Nanobody variants against a MIP18 family-like domain-containing protein

The target was a MIP18 family-like domain-containing protein, with the sequence used here: MNNNDTVLDALSEVVDPEMGISVTELGLIYGVERKQGHVEVTMTLTSPGCPVAPEIMAAVHRAALSVEDVESVHVNLTFSPVWNPRIHATEDAQMELGVF

The starting nanobody, numbered sequentially along its chain, was: EVQLVESGGGVVQPGGSLRLSCAASGFTISTSVMYWYRQAAGIERELIASITLRGKTYYVKSVKGRFTISRDNSENTMYLQMNSLRAEDTGLYYCAKIQPVYDDEDYRVSQLPFYWGQGTLVTVSS

Backbone model:
């Protein structure tokens, strides 16, 4: 059983409200690491000036915390590396964003 | 403790092939975006390929069509298959992942460095 996949699946339900696309489809989740009952989520945003950043981060925290046997969550927001939809986003998300 | 160990570098003639490995320990390789970088003498490290948590791959133009990134989750190892090697591919090859901060606060905004391996040297010479 891969508990990291379970957390990532829960995160897939979090939507960037400005883009209308899941944070996992956008590739905003750079990593999910689970150490016993603690989860570290490393994420970014589509831009550093995202006005809904606190809302997205709180939703990510809440979604990860909702997973069975998760007792604590820490969300790392970083802009290094800079989000690049060609690198990070799924092909479906790229089509929705008009990147191709 | 997170460790990334590259191997598979060597000396090869132009047009040859090499397969690099990046063995990961201290984390599950599918839980992070993973990157390959290379560094030629006198130049900063440059991104050449990446693979996302769900397996989407990306390549820079100079290697696209010649290099293939892959991973084997059961071995916790990422690979870079390098075909049609050229002299300009010579350099030190690193795998990398972002280094998270482990903290029991709810969240933080920070500039996070990469974990890097030690690198494996690829020399393409006639």
């Amino acid at each position: 059983m891969n508990n990291n996949d379970t957390v990532l699946d829960a995160l897939s339900e979090v939507v960037d409200p400005e883009m209308g696309i899941s944070v996992t489809e956008l590739g905003l989740i750079y990593g999910v690491e689970r150490k016993q009952g603690h989860v570290e989520v490393t994420m970014t945003l589509t831009s550093p000036g995202c006005p809904v950043a606190p809302e997205i981060m709180a939703a990510v925290h809440r979604a990860a915390l909702s997973v069975e046997d998760v007792e604590s969550v820490h969300v790392n927001l970083t802009f290094s590396p800079v989000w690049n939809p060609r690198i990070h986003a799924t092909e479906d998300a790229q089509m929705e964003l008009g990147v191709f | 403790e997170v460790q990334l160990v590259e191997s598979g570098g060597g000396v090869v003639q132009p047009g040859g092939s090499l397969r690099l490995s990046c063995a990961a320990s201290g984390f599950t390789i599918s839980t992070s975006v993973m990157y390959w970088y290379r560094q030629a003498a006198g130049i900063e490290r440059e991104l050449i390929a990446s693979i996302t948590l769900r397996g989407k791959t990306y390549y820079v133009k100079s290697v696209k069509g010649r290099f293939t990134i892959s991973r084997d989750n059961s071995e916790n190892t990422m690979y870079l298959q390098m075909n049609s090697l050229r002299a300009e591919d010579t350099g030190l090859y690193y795998c990398a992942k972002i280094q998270p901060v482990y903290d029991d606060e709810d969240y933080r905004v920070s500039q996070l460095p990469f974990y890097w391996g030690q690198g494996t040297l690829v020399t393409v010479s006639s």

All structures and effects on binding described here were predicted by computation, and none was measured.

The first candidate put proline in place of Val101 in the binder's CDR3 and was computed to be unfavorable against the starting design. Valine's backbone had hydrogen-bonded to target His74, whereas proline rested against target Asn76. Next door, binder Tyr102 lost its contacts with target Glu33 and Glu40, suggesting that the rigid ring disturbed this stretch of loop. The starting design remained the current lead.

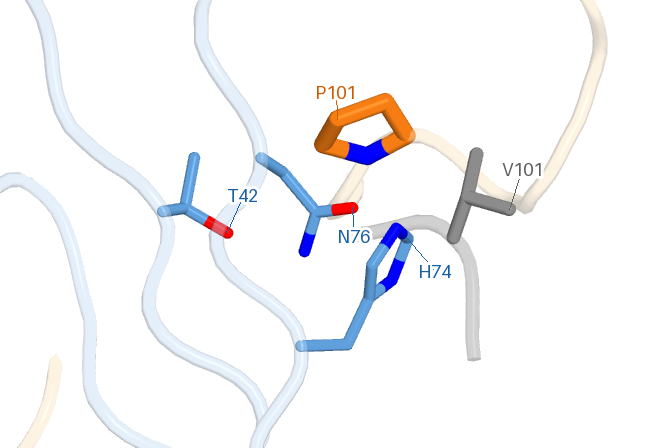
Proline in place of binder Val101, with the old side chain gray, the new one orange, and target Thr42, His74 and Asn76 blue. Dashes in these pictures mark polar contacts in a single prediction; the text follows the consensus of the predictions, so the two can differ.

Isoleucine in place of Asp103, alanine in place of Tyr107 and glycine in place of Ser110, all in CDR3, were together computed to be strongly unfavorable. Asp103 had engaged target His38 and His74, Tyr107 had covered target Met57 and Val75, and the Ser110 backbone had bonded to target Leu77 and Thr78. No reliable bound arrangement emerged, and the damage could not be assigned to any one replacement.

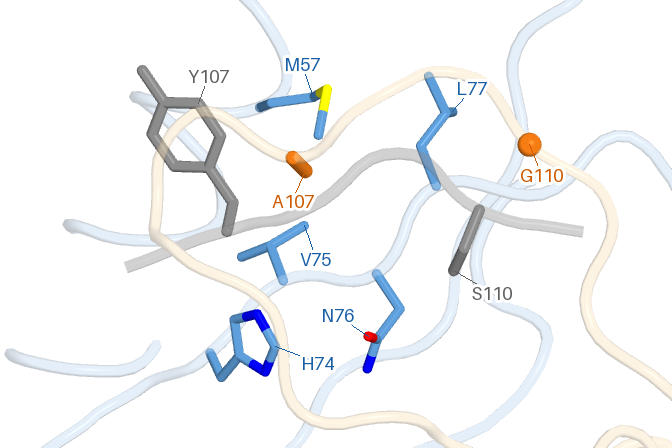
Alanine in place of binder Tyr107 and glycine in place of Ser110, near target Met57, Val75 and Leu77.

With phenylalanine in place of Ile98 in CDR3, the computed result was strongly unfavorable. Isoleucine had lain against target Tyr30, Thr42 and Thr78. The ring kept Tyr30 and Thr42 but not Thr78, and binder Arg108 came away from target His74. The site may have had too little room for an aromatic side chain.

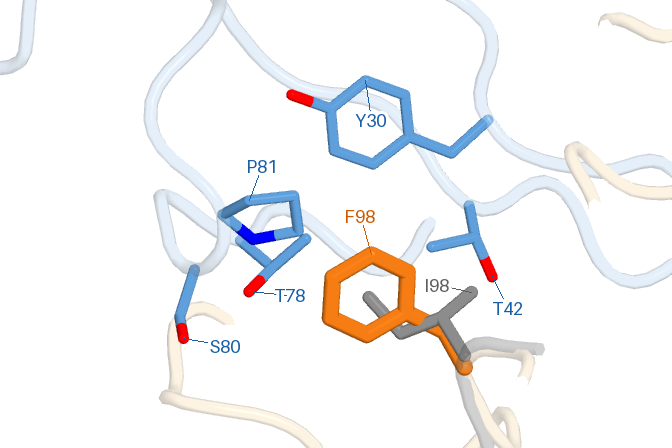
Phenylalanine in place of binder Ile98, among target Tyr30, Thr42 and Thr78.

A candidate combining arginine in place of Tyr35 in CDR1 with alanine in place of Tyr102 and tyrosine in place of Asp104 in CDR3 was computed to be highly unfavorable. Tyr35 had hydrogen-bonded to target His88, and Tyr102 had met target Glu33 and Glu40, while Asp104 only grazed target His38. The variant could not be placed with confidence. Removing the engaged tyrosines was a plausible cause, though neither was tested alone.

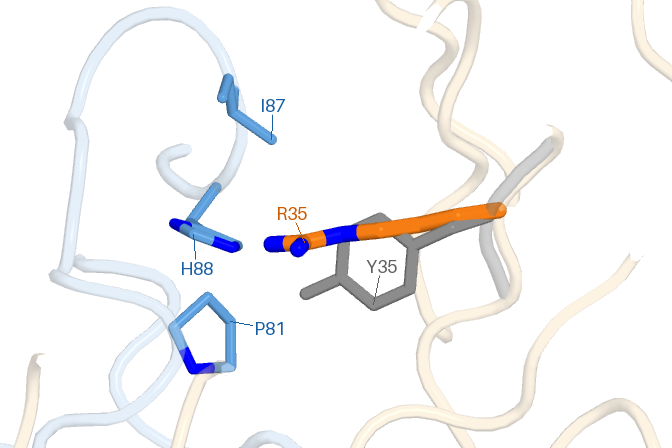
Arginine in place of binder Tyr35, overlaid on the earlier design's pose, with target Pro81, Ile87 and His88.

Histidine in place of Val101 in CDR3 was computed to be about neutral. The backbone hydrogen bond to target His74 disappeared, histidine only brushed target Glu40 and Asn76, and some contacts elsewhere loosened. That bond therefore seemed dispensable, making its loss a poor explanation for the earlier proline result.

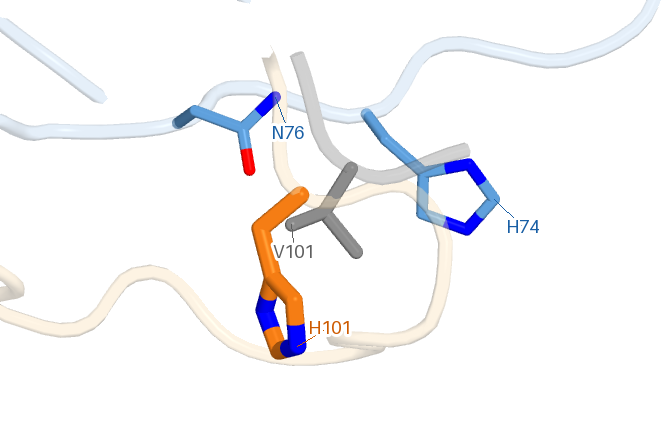
Histidine in place of binder Val101, beside target His74 and Asn76.

Glycine in place of Tyr107 in CDR3 was computed to be strongly unfavorable. The ring that had covered target Met57 and Val75 was gone, and no dependable complex was predicted. Glycine both removes hydrophobic surface and frees the backbone, and either could have mattered. The result agreed with that of the earlier combination carrying alanine here.

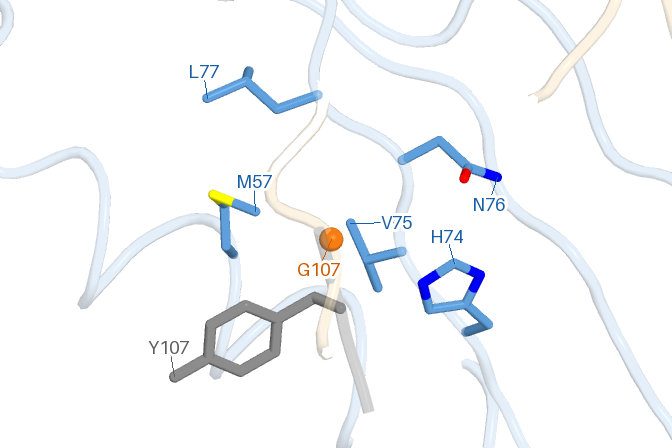
Glycine in place of binder Tyr107, with target Met57, His74 and Val75.

In CDR1, tryptophan in place of Thr31 came out as unfavorable in the computation. Threonine had touched target Asn4 and bonded to the backbone of target Val32 through both its main chain and its hydroxyl. Tryptophan kept the main-chain bond and spread over target Asn2, Asn4, Asp5 and Leu8. The added surface apparently did not repay the loss of the hydroxyl bond and of binder Asp106's backbone bond to target Val75.

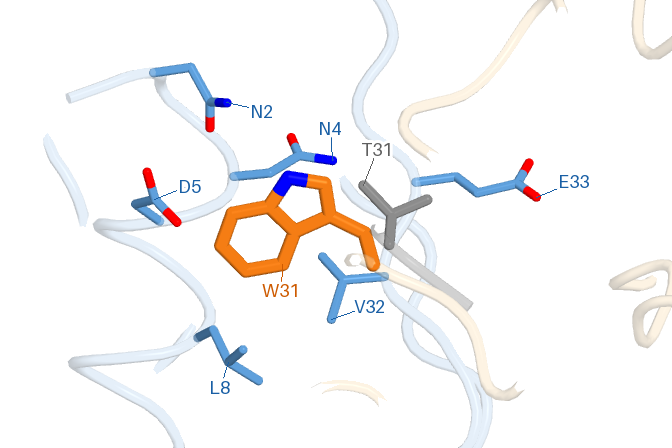
Tryptophan in place of binder Thr31, near target Asn2, Asn4, Asp5, Leu8 and Val32.

Arginine in place of Ser32 in CDR1 was computed to be unfavorable. Serine had scarcely reached target Tyr30 and Gly31, while arginine lay against Gly31 and formed a salt bridge with target Glu33. However, binder Lys97 lost its own bridge to that glutamate, and binder Thr31 lost its hydroxyl bond. The new charge seemed to displace an existing partner. The starting design was still the current lead.

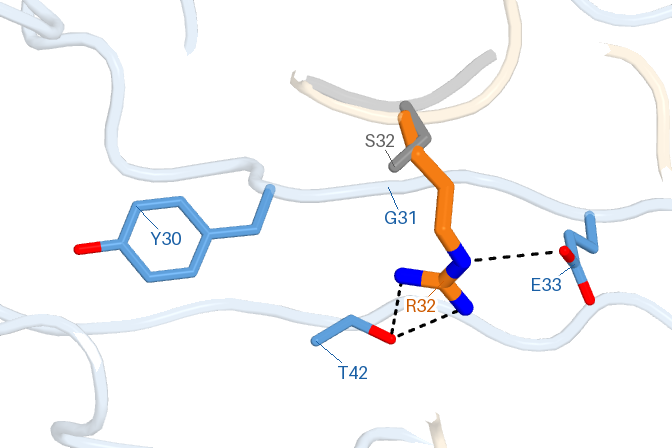
Arginine in place of binder Ser32, with target Tyr30, Gly31 and Glu33.

Proline in place of Asp106 in CDR3 was computed to be favorable, and this candidate became the current lead. Aspartate had leaned on and hydrogen-bonded to target His61. Proline gave that up but preserved the backbone bond to target Val75. With no contact gained, one possible explanation was that the ring held the loop in a shape suited to pairing with the target strand.

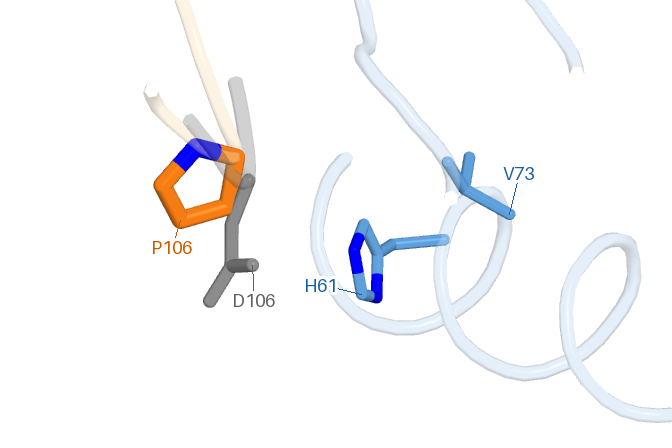
Proline in place of binder Asp106, near target His61 and Val73.

Against this lead, tryptophan in place of Val101 in CDR3 was computed to be strongly unfavorable. Valine's backbone now bonded to target His74 and Asn76, and tryptophan's did the same. Binder Tyr107 lost its contact with target His61, while binder Glu105 gained a backbone bond to His74. The large indole may have strained the loop, but the contacts did not explain so large a penalty.

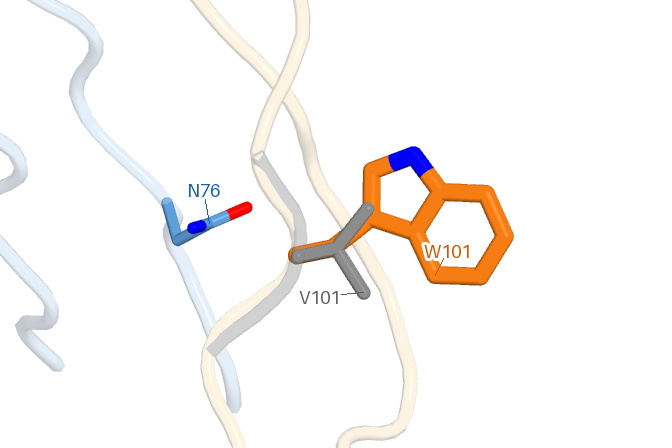
Tryptophan in place of binder Val101, beside target Asn76.

The computed effect of isoleucine in place of Leu53 in CDR2 was highly unfavorable. The side chain stayed on target Leu8 but exchanged target Gly31 for Ile29. Binder Arg54 left target Leu8 and Asp9 for Thr24, and binder Lys56 lost its bond to the backbone of target Ile87. Altered side-chain shape may have shifted CDR2 in this setting, although no particular lost contact clearly accounted for the result.

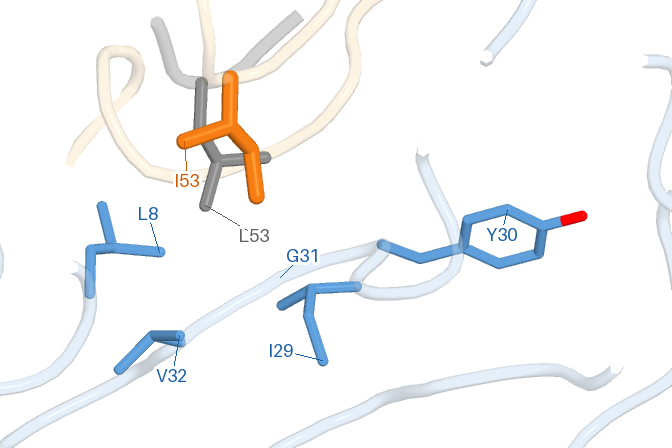
Isoleucine in place of binder Leu53, among target Leu8, Ile29 and Gly31.

Valine in place of Thr52 and leucine in place of Arg54 in CDR2, with arginine in place of Pro100 in CDR3, made a candidate computed to be strongly unfavorable. Thr52 had sat lightly by target Ile87 and His88, Arg54 had formed a salt bridge with target Asp9, and Pro100 had skimmed the target's strands around Glu33 and Thr42. The variant's binding geometry was too uncertain to show which replacement was responsible.

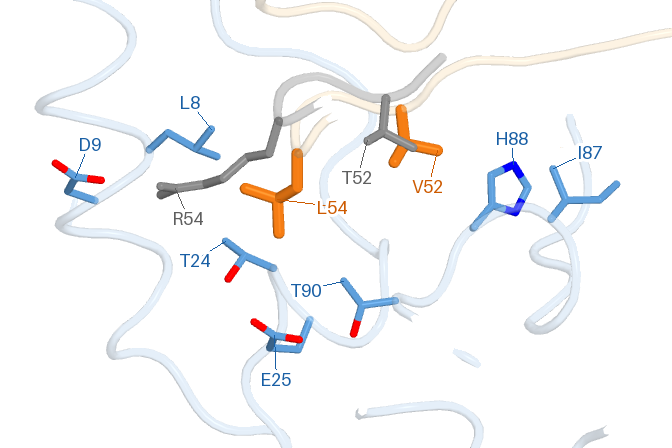
Leucine in place of binder Arg54 and valine in place of Thr52, near target Leu8, Asp9, Ile87 and His88.

Aspartate in place of Ser110 in CDR3 was computed to be unfavorable by a wide margin. The backbone pairing with target Leu77 survived, but the backbone bond to target Thr78 did not. A larger, charged side chain may have been hard to accommodate so close to the paired strands.

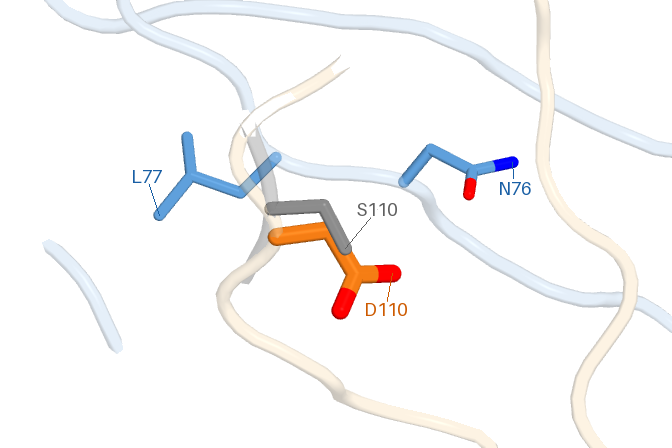
Aspartate in place of binder Ser110, beside target Asn76 and Leu77.

Near the end of CDR3, valine in place of Phe114 gave a strongly unfavorable computed result. Phenylalanine had rested on target Pro81, a common pairing of an aromatic face with a proline ring. Valine made no lasting target contact, probably because it was too short, and binder Ile98 also lost touch with target Tyr30.

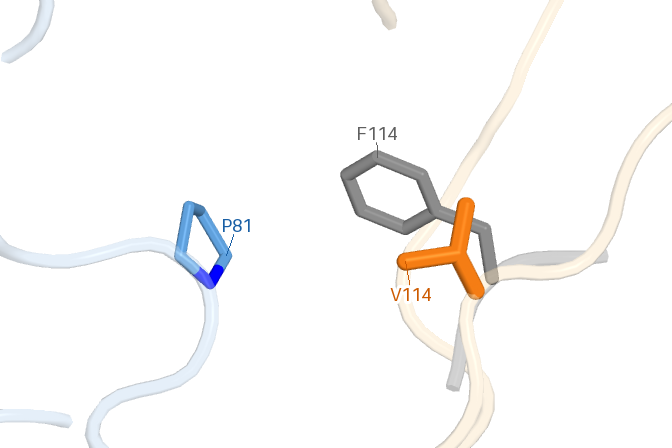
Valine in place of binder Phe114, with target Pro81.

Proline in place of Val101, now in a CDR3 carrying Pro106, was computed to be strongly unfavorable. Backbone bonds to target His74 and Asn76 gave way to simple contact with Asn76, which binder Leu112 no longer reached. The contrast with position 106 suggested that the value of rigidity depended on where it entered the loop.

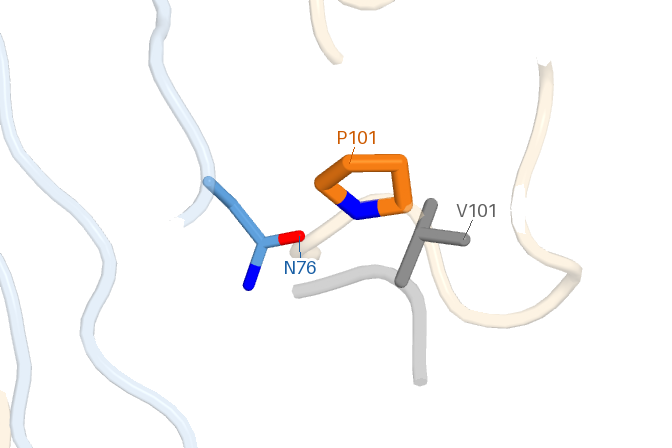
Proline in place of binder Val101, beside target Asn76.

Leucine in place of Arg54 and phenylalanine in place of Tyr58 in CDR2, plus methionine in place of Gln111 in CDR3, left predicted binding essentially unchanged. Position 54 traded target Leu8 and the Asp9 salt bridge for target Thr24. Phenylalanine kept target Ile87 but lost Arg86, and position 111 remained peripheral. The salt bridge thus appeared nonessential, though opposing effects might have cancelled. The current lead still carried only Pro106.

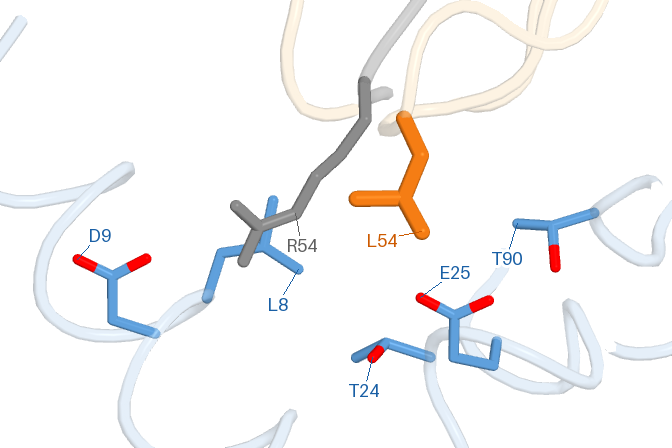
Leucine in place of binder Arg54, near target Leu8, Asp9 and Thr24.

Valine in place of Ile98 in CDR3 was computed to be favorable and joined Pro106 in the current lead. Where isoleucine had pressed against target Tyr30 and Thr42, valine only skirted them and target Ser80 and Pro81. Binder Glu105 gained a backbone bond to target His74, but it had done so in unfavorable candidates too. Taken with the phenylalanine result, relief of crowding was the likelier explanation.

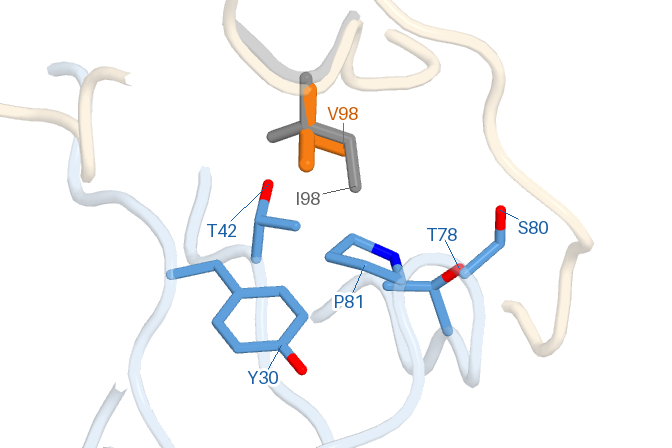
Valine in place of binder Ile98, among target Tyr30, Thr42, Ser80 and Pro81.

A candidate with leucine in place of Arg54 in CDR2 and serine in place of both Asp103 and Arg108 in CDR3 was computed to be favorable, and all three entered the current lead. Leu54 again left target Leu8 and Asp9 for Thr24. Ser103 stayed against target His74 and added a backbone bond to target Glu40, perhaps helped by the removal of a negative charge near that glutamate. Ser108 kept the backbone pairing with target Val75 and Leu77 and gained a hydrogen bond to His74. The benefit could be credited only to the set.

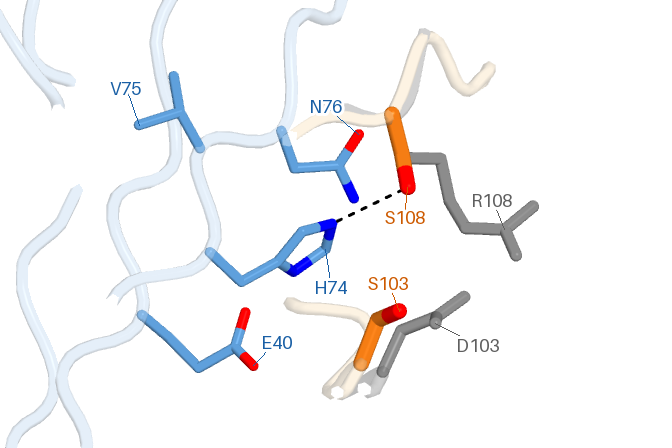
Serine in place of binder Arg108 and Asp103, with target Glu40, His74, Val75 and Asn76.

Valine in place of Leu53 in CDR2, with asparagine in place of Ser108 and serine in place of Gln111 in CDR3, made no appreciable computed difference, and the current lead stood. Valine retained target Leu8 but lost Ile29 and Tyr30. Asparagine reproduced serine's contacts with target His74, Val75 and Leu77, and position 111 still hardly met the target. Since valine branches as isoleucine does, branching alone was unlikely to explain the earlier penalty at position 53, though the surrounding sequence now differed.

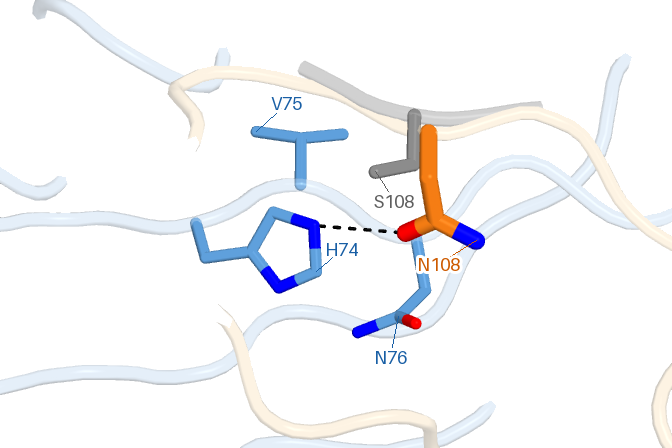
Asparagine in place of binder Ser108, beside target His74, Val75 and Asn76.

The best design overall carried Leu54, Val98, Ser103, Pro106 and Ser108. It was computed to be far more favorable than the start, with a confidently predicted interface, and its sequence was: EVQLVESGGGVVQPGGSLRLSCAASGFTISTSVMYWYRQAAGIERELIASITLLGKTYYVKSVKGRFTISRDNSENTMYLQMNSLRAEDTGLYYCAKVQPVYSDEPYSVSQLPFYWGQGTLVTVSS

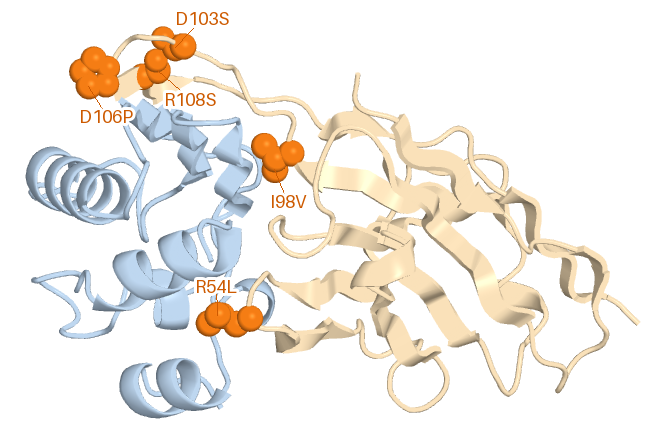
The whole final complex, with the target pale blue, the binder pale orange and the side chains that differ from the start as orange spheres.

The predictions favored a binder whose CDR3 ran along the target strand at Val75 and Leu77, paired through the backbone of binder positions 106, 108 and 110. Within the binder, they favored proline at 106, tyrosine at 107 over target Met57 and Val75, serine at 110, phenylalanine at 114 against target Pro81, and a compact valine at 98. Serine at 103 and serine or asparagine at 108 suited the surface around target His74, on evidence from combinations only. Elsewhere, the modelled interface rested on binder Thr31 and Val33 bonding to target Val32 and Tyr30, binder Lys97 bridging to target Glu33, binder Leu53 covering target Leu8, and binder Tyr35 and Tyr58 meeting the target helix from Arg86 to His88. Binder positions 54 and 111 appeared more tolerant.

The predictions disfavored bulky aromatics at binder positions 31 and 98, proline or tryptophan at 101, isoleucine at 53, aspartate at 110, an arginine at 32 competing for target Glu33, and removal of the rings at 107 or 114. On the whole, they favored side chains that fitted around the backbone pairing over those that simply reached more of the target.